Side-chain preferences of a minibinder against a MarR family regulator

A histidine, able both to hydrogen bond and to offer a flat ring to nonpolar partners, sits among arginines and aromatic residues on the target, a MarR family transcriptional regulator from Pseudomonadota. This site is approached by an 86-residue minibinder. All structures and binding outcomes described here are computational estimates, and none has been measured.

Target sequence: MFTVQRIYAYRPDPEQTAVFIDRLYPRGIRKEVFATALWLKDITPSANLRRWYHENPAEHFDGFVSRYHEELHGDTEQTAIRQLLELERQHGSILLLTAVKDPHHSHVSALEQFLGTSFEYRD

Starting binder: HFTEEQIEIVYENSDDFLEIAEEYFDYLEKKGLHHHKKGEMTRKEFEKLKKEFLELLAKGDEKKAKKILGKLPNEIYPQMGDEWSL

This is the structural model for those sequences.
């Protein structure tokens, strides 16, 4: 099972496997806190795609989702996906961390759609 | 200016940070802000520091490279934050 939480509300717990799924290091997060999570950078949107989306977020979001799904078929991204799914199989519950303010309309929800599973979004 | 911890984070992620800095200056130019606040770093000044940083990085001079990063404006650092994290 995957649970989504903003990294700013994250409290490290040795019993919880946490995976950070943003491309960029989260602003204001101390290294000691960040080190408790696995940074799965290879599952994230490319720098070029991220820049294109931010040129016009409202107009580009649907295109962003489609292009991100295309990227997720890449060898590097597929290796990261297999790693994530194996962690879920081993631990049963994975906490996905993001800095995004609205994970429901982001690369997080696009990843959820690609995997064909439901994420539980935490406040 | 950056804290010591922020310099470490930026140094360890310098490729991403330099790309964000390019986006910041591209944004300023797109908005017709050919110059920004008085005393703020210009694109020309940024490009000079970027070149110096990359040269020091290639030499393996971590200490001097980190000093260059400490000269970069704090305005760029927030672009590594919440709404640009995708």
């Amino acid at each position: 099972m995957f649970t989504v939480q903003r990294i700013y509300a994250y409290r490290p717990d040795p019993e919880q496997t946490a995976v950070f799924i943003d491309r960029l290091y989260p602003r204001g997060i101390r290294k000691e806190v960040f080190a408790t999570a696995l940074w799965l950078k290879d599952i994230t949107p490319s720098a070029n795609l991220r820049r294109w989306y931010h040129e016009n977020p409202a107009e580009h979001f649907d295109g962003f989702v489609s292009r991100y799904h295309e990227e997720l078929h890449g060898d590097t991204e597929q290796t990261a996906i297999r790693q994530l799914l194996e962690l879920e199989r081993q631990h049963g519950s994975i906490l996905l961390l993001t800095a995004v303010k609205d994970p429901h309309h982001s690369h997080v929800s696009a990843l959820e759609q690609f995997l064909g599973t439901s994420f539980e979004y935490r406040d | 200016h950056f804290t010591e911890e922020q310099i470490e984070i930026v140094y360890e992620n310098s490729d991403d940070f330099l790309e964000i800095a390019e986006e910041y200056f591209d944004y300023l130019e797109k908005k017709g802000l050919h110059h920004h606040k008085k005393g703020e770093m210009t694109r020309k000044e940024f490009e000079k520091l970027k070149k110096e940083f990359l040269e020091l990085l290639a030499k393996g001079d971590e200490k001097k490279a980190k000093k260059i990063l400490g000269k970069l404006p704090n305005e760029i650092y927030p672009q590594m934050g919440d709404e640009w994290s995708l």

In the starting model, the binder's first helix runs from target Arg30 and Lys31, past Leu24, to Arg50 and Arg51. Its C-terminal tail touches the histidine, His54, and ends against Tyr53, Phe64 and His107. Each mutant is built from and compared with the reference, the best design up to that point. All mutations are in the binder.

The mutation p.Tyr27Arg, in the first helix, is predicted to stabilize the complex. The tyrosine has no persistent partner, whereas the arginine hydrogen bonds to the backbone of target His54, plausibly because its long, flexible side chain can deliver a donor to the carbonyl. This mutant becomes the reference.

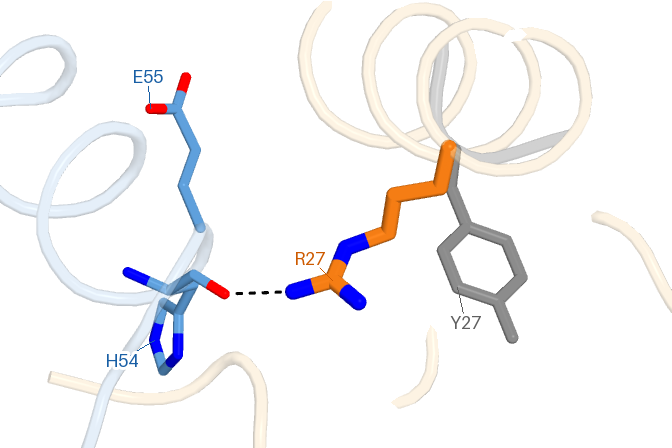
The p.Tyr27Arg mutation near target His54 and Glu55, with the old side chain gray, the new one orange and target residues blue. In every panel, a dashed line is a polar contact in that particular model; the text follows the consensus of the predictions, so the two can differ.

Near the start of that helix, p.Glu5Asp is expected to hurt greatly. The glutamate lies against target Arg30 and Lys31, forming a salt bridge with the former and a hydrogen bond to the backbone of the latter. Aspartate keeps the charge with one methylene less, but the mutant cannot be placed reliably, so its contacts are unknown.

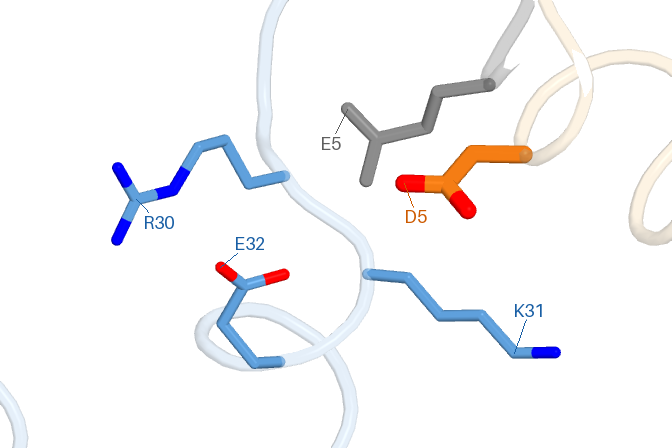
The p.Glu5Asp mutation beside target Arg30, Lys31 and Glu32.

At the C-terminus, p.Leu86Met gives a much poorer predicted binder. Methionine retains leucine's backbone hydrogen bond with target Arg23 and its packing against Arg50, Tyr53, Phe64 and His107, and adds Ser106. Far away, binder Glu5 loses its salt bridge to target Arg30. The local contacts do not explain so large a decline.

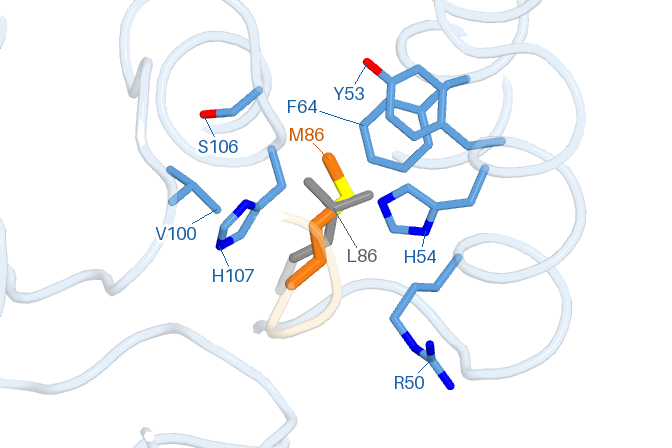
The p.Leu86Met mutation among target Arg50, Tyr53, His54, Phe64 and His107.

The mutant combining p.Glu23Ile, p.Trp84Met and p.Leu86Met is predicted to bind better. In the first helix, Ile23 gives up a salt bridge with target Arg50 but keeps touching Arg51 and reaches His54. In the tail, Met84 stays against His54 without the earlier backbone hydrogen bond to Arg50, and Met86 sits as it does alone. Binder Glu22 also gains a salt bridge with target Arg51. Nonpolar side chains may suit the histidine ring and the arginine's aliphatic stem, although no single mutation can be credited. All three enter the reference.

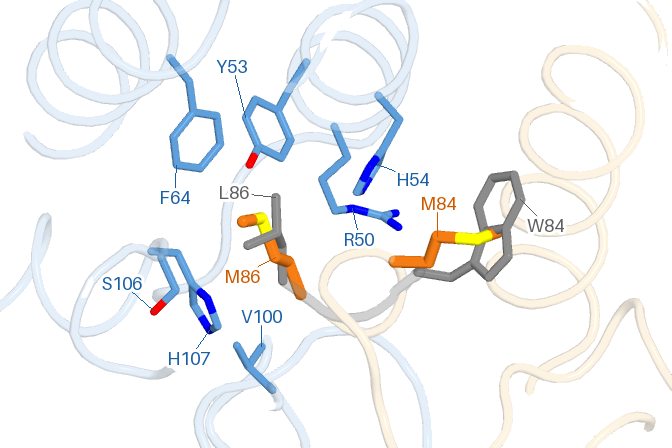
The p.Leu86Met and p.Trp84Met mutations near target Arg50, Tyr53, His54 and Phe64.

Together, p.Glu5Asp and p.Pro78Asn are predicted to destabilize the complex. The shorter Asp5 makes no lasting contact with target Arg30 or Lys31. In the third helix, Asn78 exchanges proline's packing on target Leu24 for a backbone hydrogen bond to target Arg27, while binder Asn74 and Tyr77 lose their hydrogen bonds to that loop. The gains apparently fail to cover the losses.

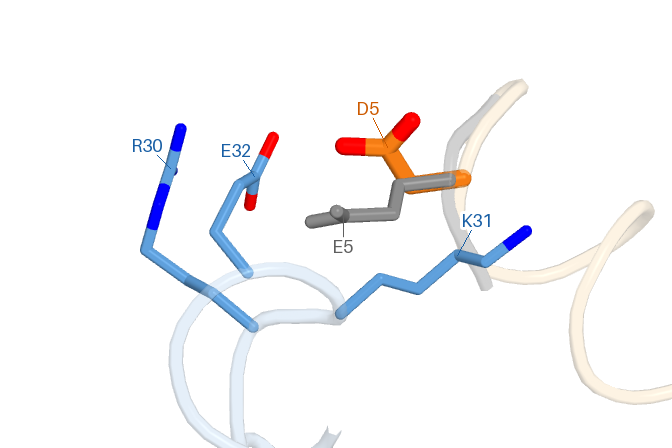
The p.Glu5Asp mutation of the double mutant, with target Arg30, Lys31 and Glu32.

With p.Glu5Asp, p.Asp15Glu and p.Pro78Asn, the design is predicted to bind far worse. Asp5 again disengages, and Asn78 again trades target Leu24 for target Arg27. Position 15, in the first helix, has no stable partner as either acid, so direct contacts do not show why this mutant falls further than the previous one.

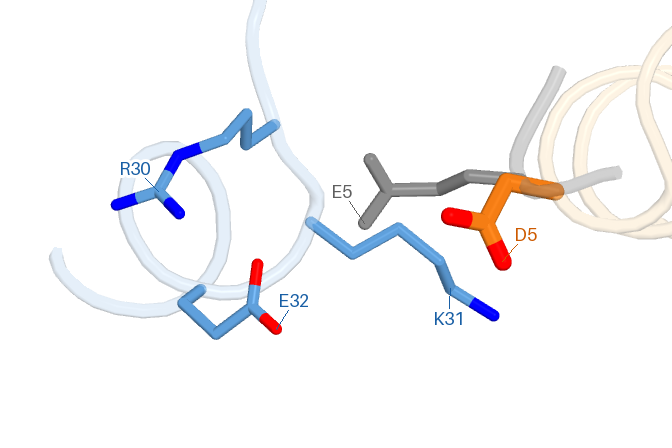
The p.Glu5Asp mutation of the triple mutant, with target Arg30, Lys31 and Glu32.

The first-helix mutations p.Glu12Lys, p.Ile20Glu and p.Ile23Ala are expected to hurt severely, and no dependable complex emerges. In the reference, Glu12 pairs with target Lys31, Ile20 rests on Leu24, and Ile23 covers Arg51 and His54. Reversing a complementary charge, setting an acid against leucine and shrinking a packing residue could each contribute.

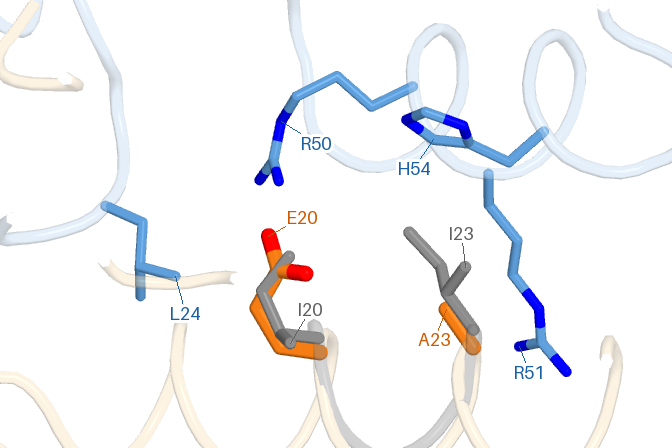
The p.Ile20Glu and p.Ile23Ala mutations overlaid on the reference pose, with target Leu24, Arg50, Arg51 and His54.

Applied alone to the present reference, p.Glu5Asp is predicted to destabilize the complex strongly. The salt bridge to target Arg30 and the contacts with Lys31 disappear, and nothing replaces them locally. In this background, the extra reach of glutamate seems to matter more than its unfavorable proximity to target Glu32.

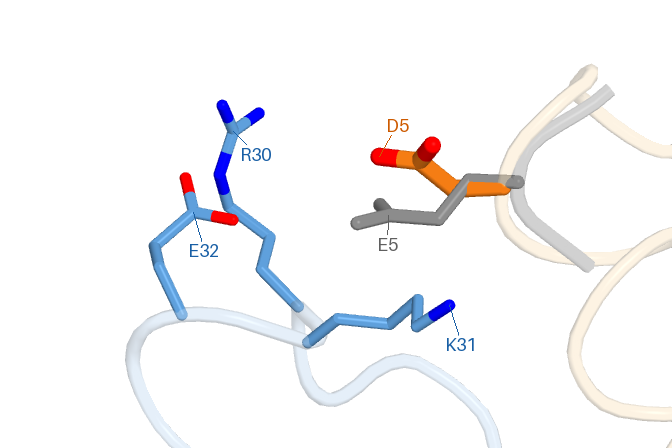
The lone p.Glu5Asp mutation, with target Arg30, Lys31 and Glu32.

A far poorer predicted binder results from p.Asp26Lys, p.Arg27Ala and p.Gly81Glu, and its placement is uncertain. The first puts a positive charge where an acid pairs with target Arg51, and the second removes the side chain that hydrogen bonds to His54. The third may crowd the tail, where glycine's backbone bonds to target Tyr8 and Lys101. Their effects cannot be separated.

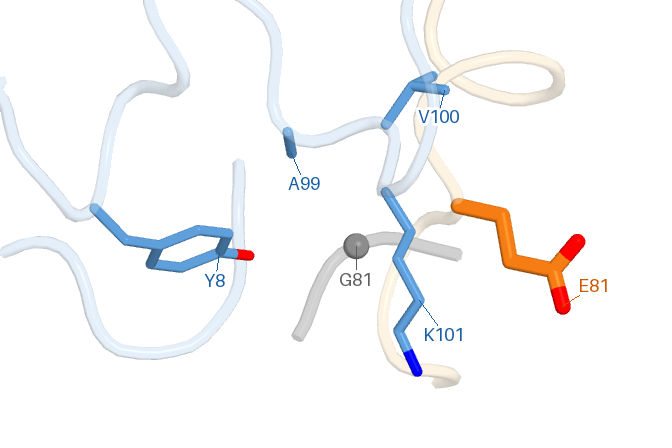
The p.Gly81Glu mutation overlaid on the reference pose, with target Tyr8, Ala99, Val100 and Lys101.

In the third helix, p.Glu75Val is predicted to make binding much worse and leaves no credible pose. Glu75 has no consistent target contact, so the interface offers no explanation. Valine, being beta-branched, is a weaker helix former and might disturb the binder itself.

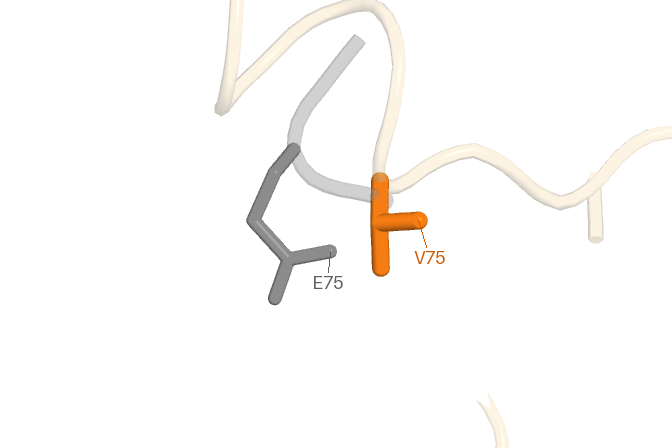
The p.Glu75Val mutation, with no target residue near enough to be drawn.

The tail mutation p.Glu83Arg is expected to hurt heavily. Glu83 lies against target His54 and bonds to it through the backbone, while the mutant finds no trustworthy placement. An added positive charge may be poorly tolerated at a site so rich in arginine and lysine.

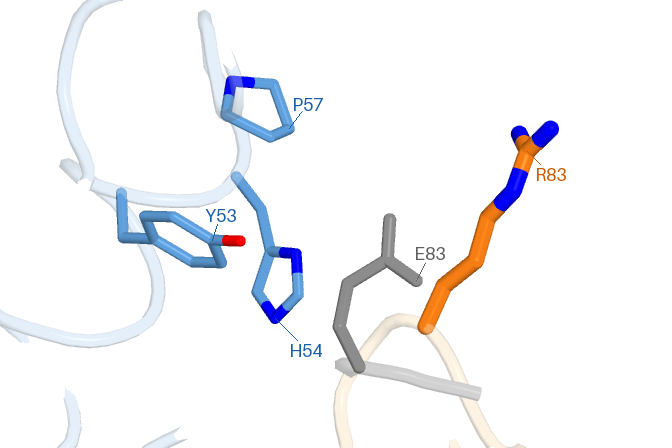
The p.Glu83Arg mutation near target Tyr53, His54 and Pro57.

Pairing p.Glu8Ile with p.Arg27Trp yields a much poorer predicted binder, without a well-defined pose. Glu8, in the first helix, only grazes target Lys31, whereas binder Arg27 hydrogen bonds to His54. A rigid indole may be unable to do the same, in keeping with the earlier preference for arginine over tyrosine, but Ile8 could share the blame.

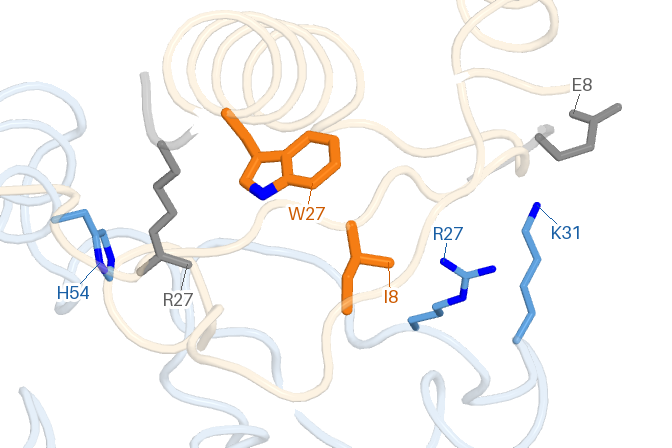
The p.Glu8Ile and p.Arg27Trp mutations overlaid on the reference pose, with target Arg27, Lys31 and His54.

The combination of p.Glu5Pro, p.Asp16Ala and p.Met86Arg is predicted to destabilize the complex greatly, and its geometry remains unresolved. It removes the acids that pair with target Arg30 and Lys41, and puts a charge where methionine fits among Arg50, Tyr53, Phe64 and His107. Proline may also strain the first helix.

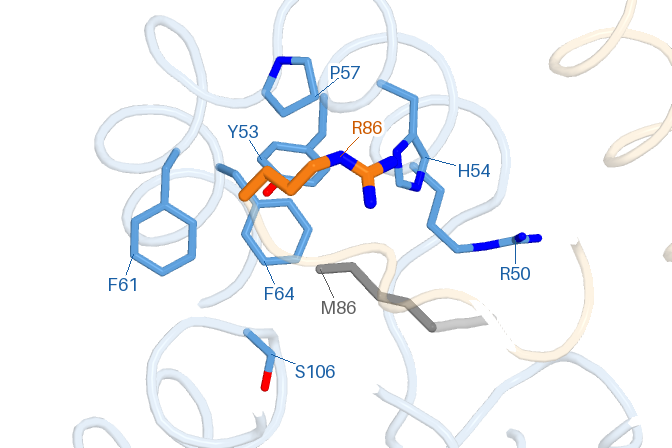
The p.Met86Arg mutation overlaid on the reference pose, with target Arg50, Tyr53, His54 and Phe64.

The pair p.Glu5Asp and p.Pro73Ala is expected to help. Asp5 keeps only its packing against target Lys31, and position 73, in the third helix, has no sustained target contact before or after. Nearer the N-terminus, however, binder Phe2 now meets target Tyr25 and Arg27, and binder Gln6 meets Tyr25. Binder Glu12 and Glu22 lose their salt bridges, and binder Arg27 its hydrogen bond to His54. Since p.Glu5Asp alone fares badly on the same reference, Ala73 makes the difference, perhaps by freeing the backbone to settle differently. Both mutations are carried into the reference.

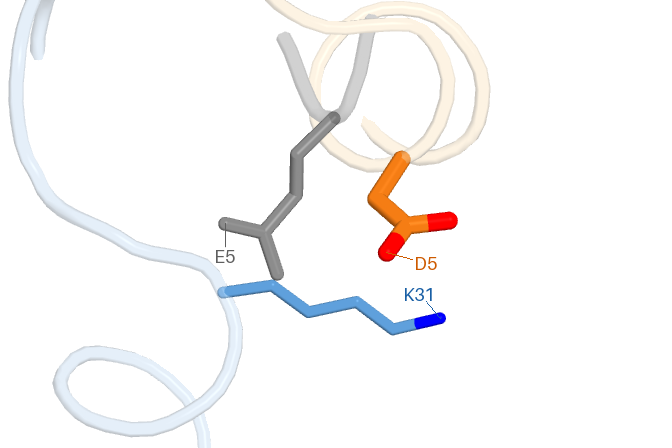
The p.Glu5Asp mutation beside target Lys31, with the old binder overlaid on the new pose.

The first-helix mutant with p.Gln6Arg and p.Ile20Val is predicted to bind far worse. Arg6 touches target Tyr25, Ile29 and Arg30, but lacks glutamine's hydrogen bond to the Ile29 backbone and brings like charges together. The smaller Val20 keeps target Leu24 and loses Arg23, while binder Asp5 moves near the acidic target Glu32. Either mutation could account for the decline.

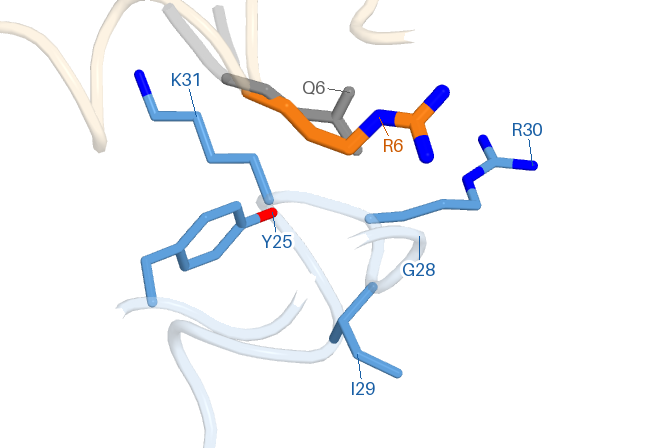
The p.Gln6Arg mutation near target Tyr25, Gly28, Ile29, Arg30 and Lys31.

Introducing p.Glu22Lys, p.Asp26Asn and p.Met86Arg is expected to hurt substantially. Glu22's marginal contact and Asp26's salt bridge with target Arg51 both vanish. Arg86 leaves the aromatic cluster and merely brushes Arg50. The binder shifts, and its Glu83 and Ser85 lose hydrogen bonds to target Lys101 and Asp22. Making the binder more positive against a basic surface is a likely common cause.

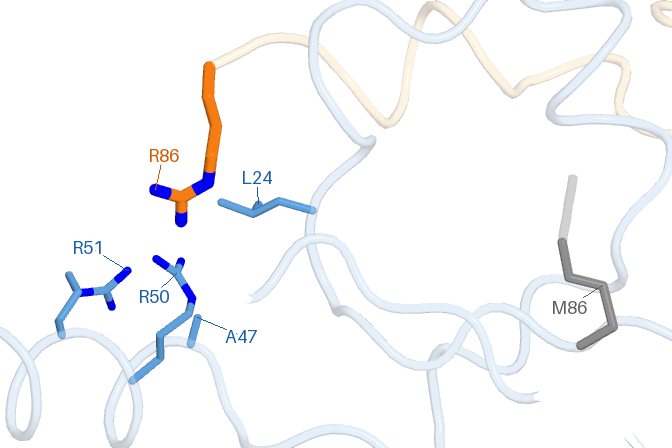
The p.Met86Arg mutation with target Leu24, Ala47, Arg50 and Arg51, the old binder overlaid on the new pose.

In the tail, p.Asp82Pro leaves predicted binding essentially unchanged. Aspartate forms a salt bridge with target Arg6 and lies against Lys101, whereas proline only skims these residues, Ala99 and Val100. The salt bridge may contribute little, or a stiffer tail may offset its loss. The reference keeps Asp82.

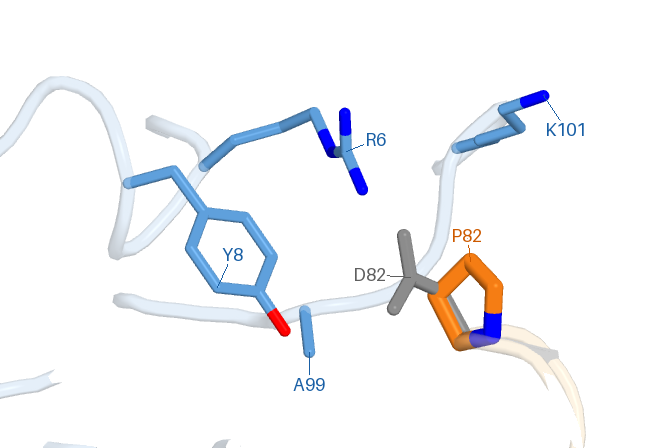
The p.Asp82Pro mutation near target Arg6, Tyr8, Ala99 and Lys101.

The best design overall carries p.Glu5Asp, p.Glu23Ile, p.Tyr27Arg, p.Pro73Ala, p.Trp84Met and p.Leu86Met. It is predicted to bind far better than the starting binder, and its interface is modelled with confidence.

Final binder: HFTEDQIEIVYENSDDFLEIAEIYFDRLEKKGLHHHKKGEMTRKEFEKLKKEFLELLAKGDEKKAKKILGKLANEIYPQMGDEMSM

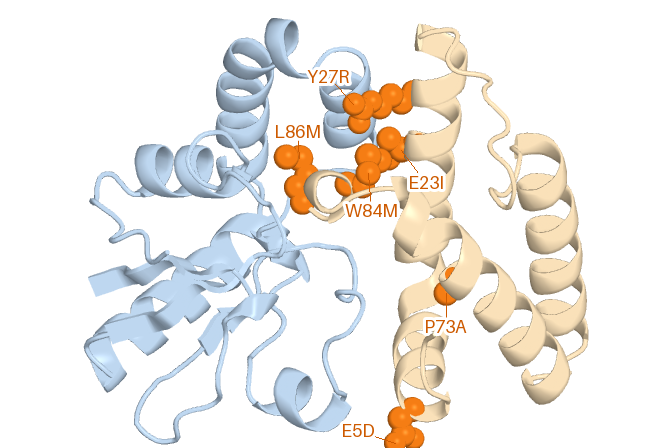
The final complex, with the target pale blue, the binder pale orange and side chains that differ from the start as orange spheres.

The predictions favor a binder that covers the target's rings and leucine with mostly nonpolar side chains and meets its basic residues with acids. Target His54 is surrounded by binder Ile23, Met84 and Arg27, the last preferred to tyrosine. Target Leu24 takes binder Phe17, Ile20 and Tyr77, while target Tyr25 takes Phe2, Ile9 and Gln6, whose amide also bonds to the Ile29 backbone. Binder position 86 appears to need a hydrophobic side chain against target Tyr53, Phe64 and His107, though methionine is favored only alongside Ile23 and Met84. Binder Asp16 pairs with target Arg23 and Lys41, Asp26 with Arg51, and Lys30 with Glu55, while Ser85 ties the tail to target residues 22 to 24.

The models argue against arginine at binder position 83 and, from combined mutants, against new positive charge at 6, 12, 22, 26 or 86 and smaller side chains at 20 or 23. Position 5 favors glutamate while Pro73 is present, and aspartate comes out ahead only together with Ala73. That dependence, like the predicted cost of valine at 75, suggests that residues away from the interface deserve as much care as those within it.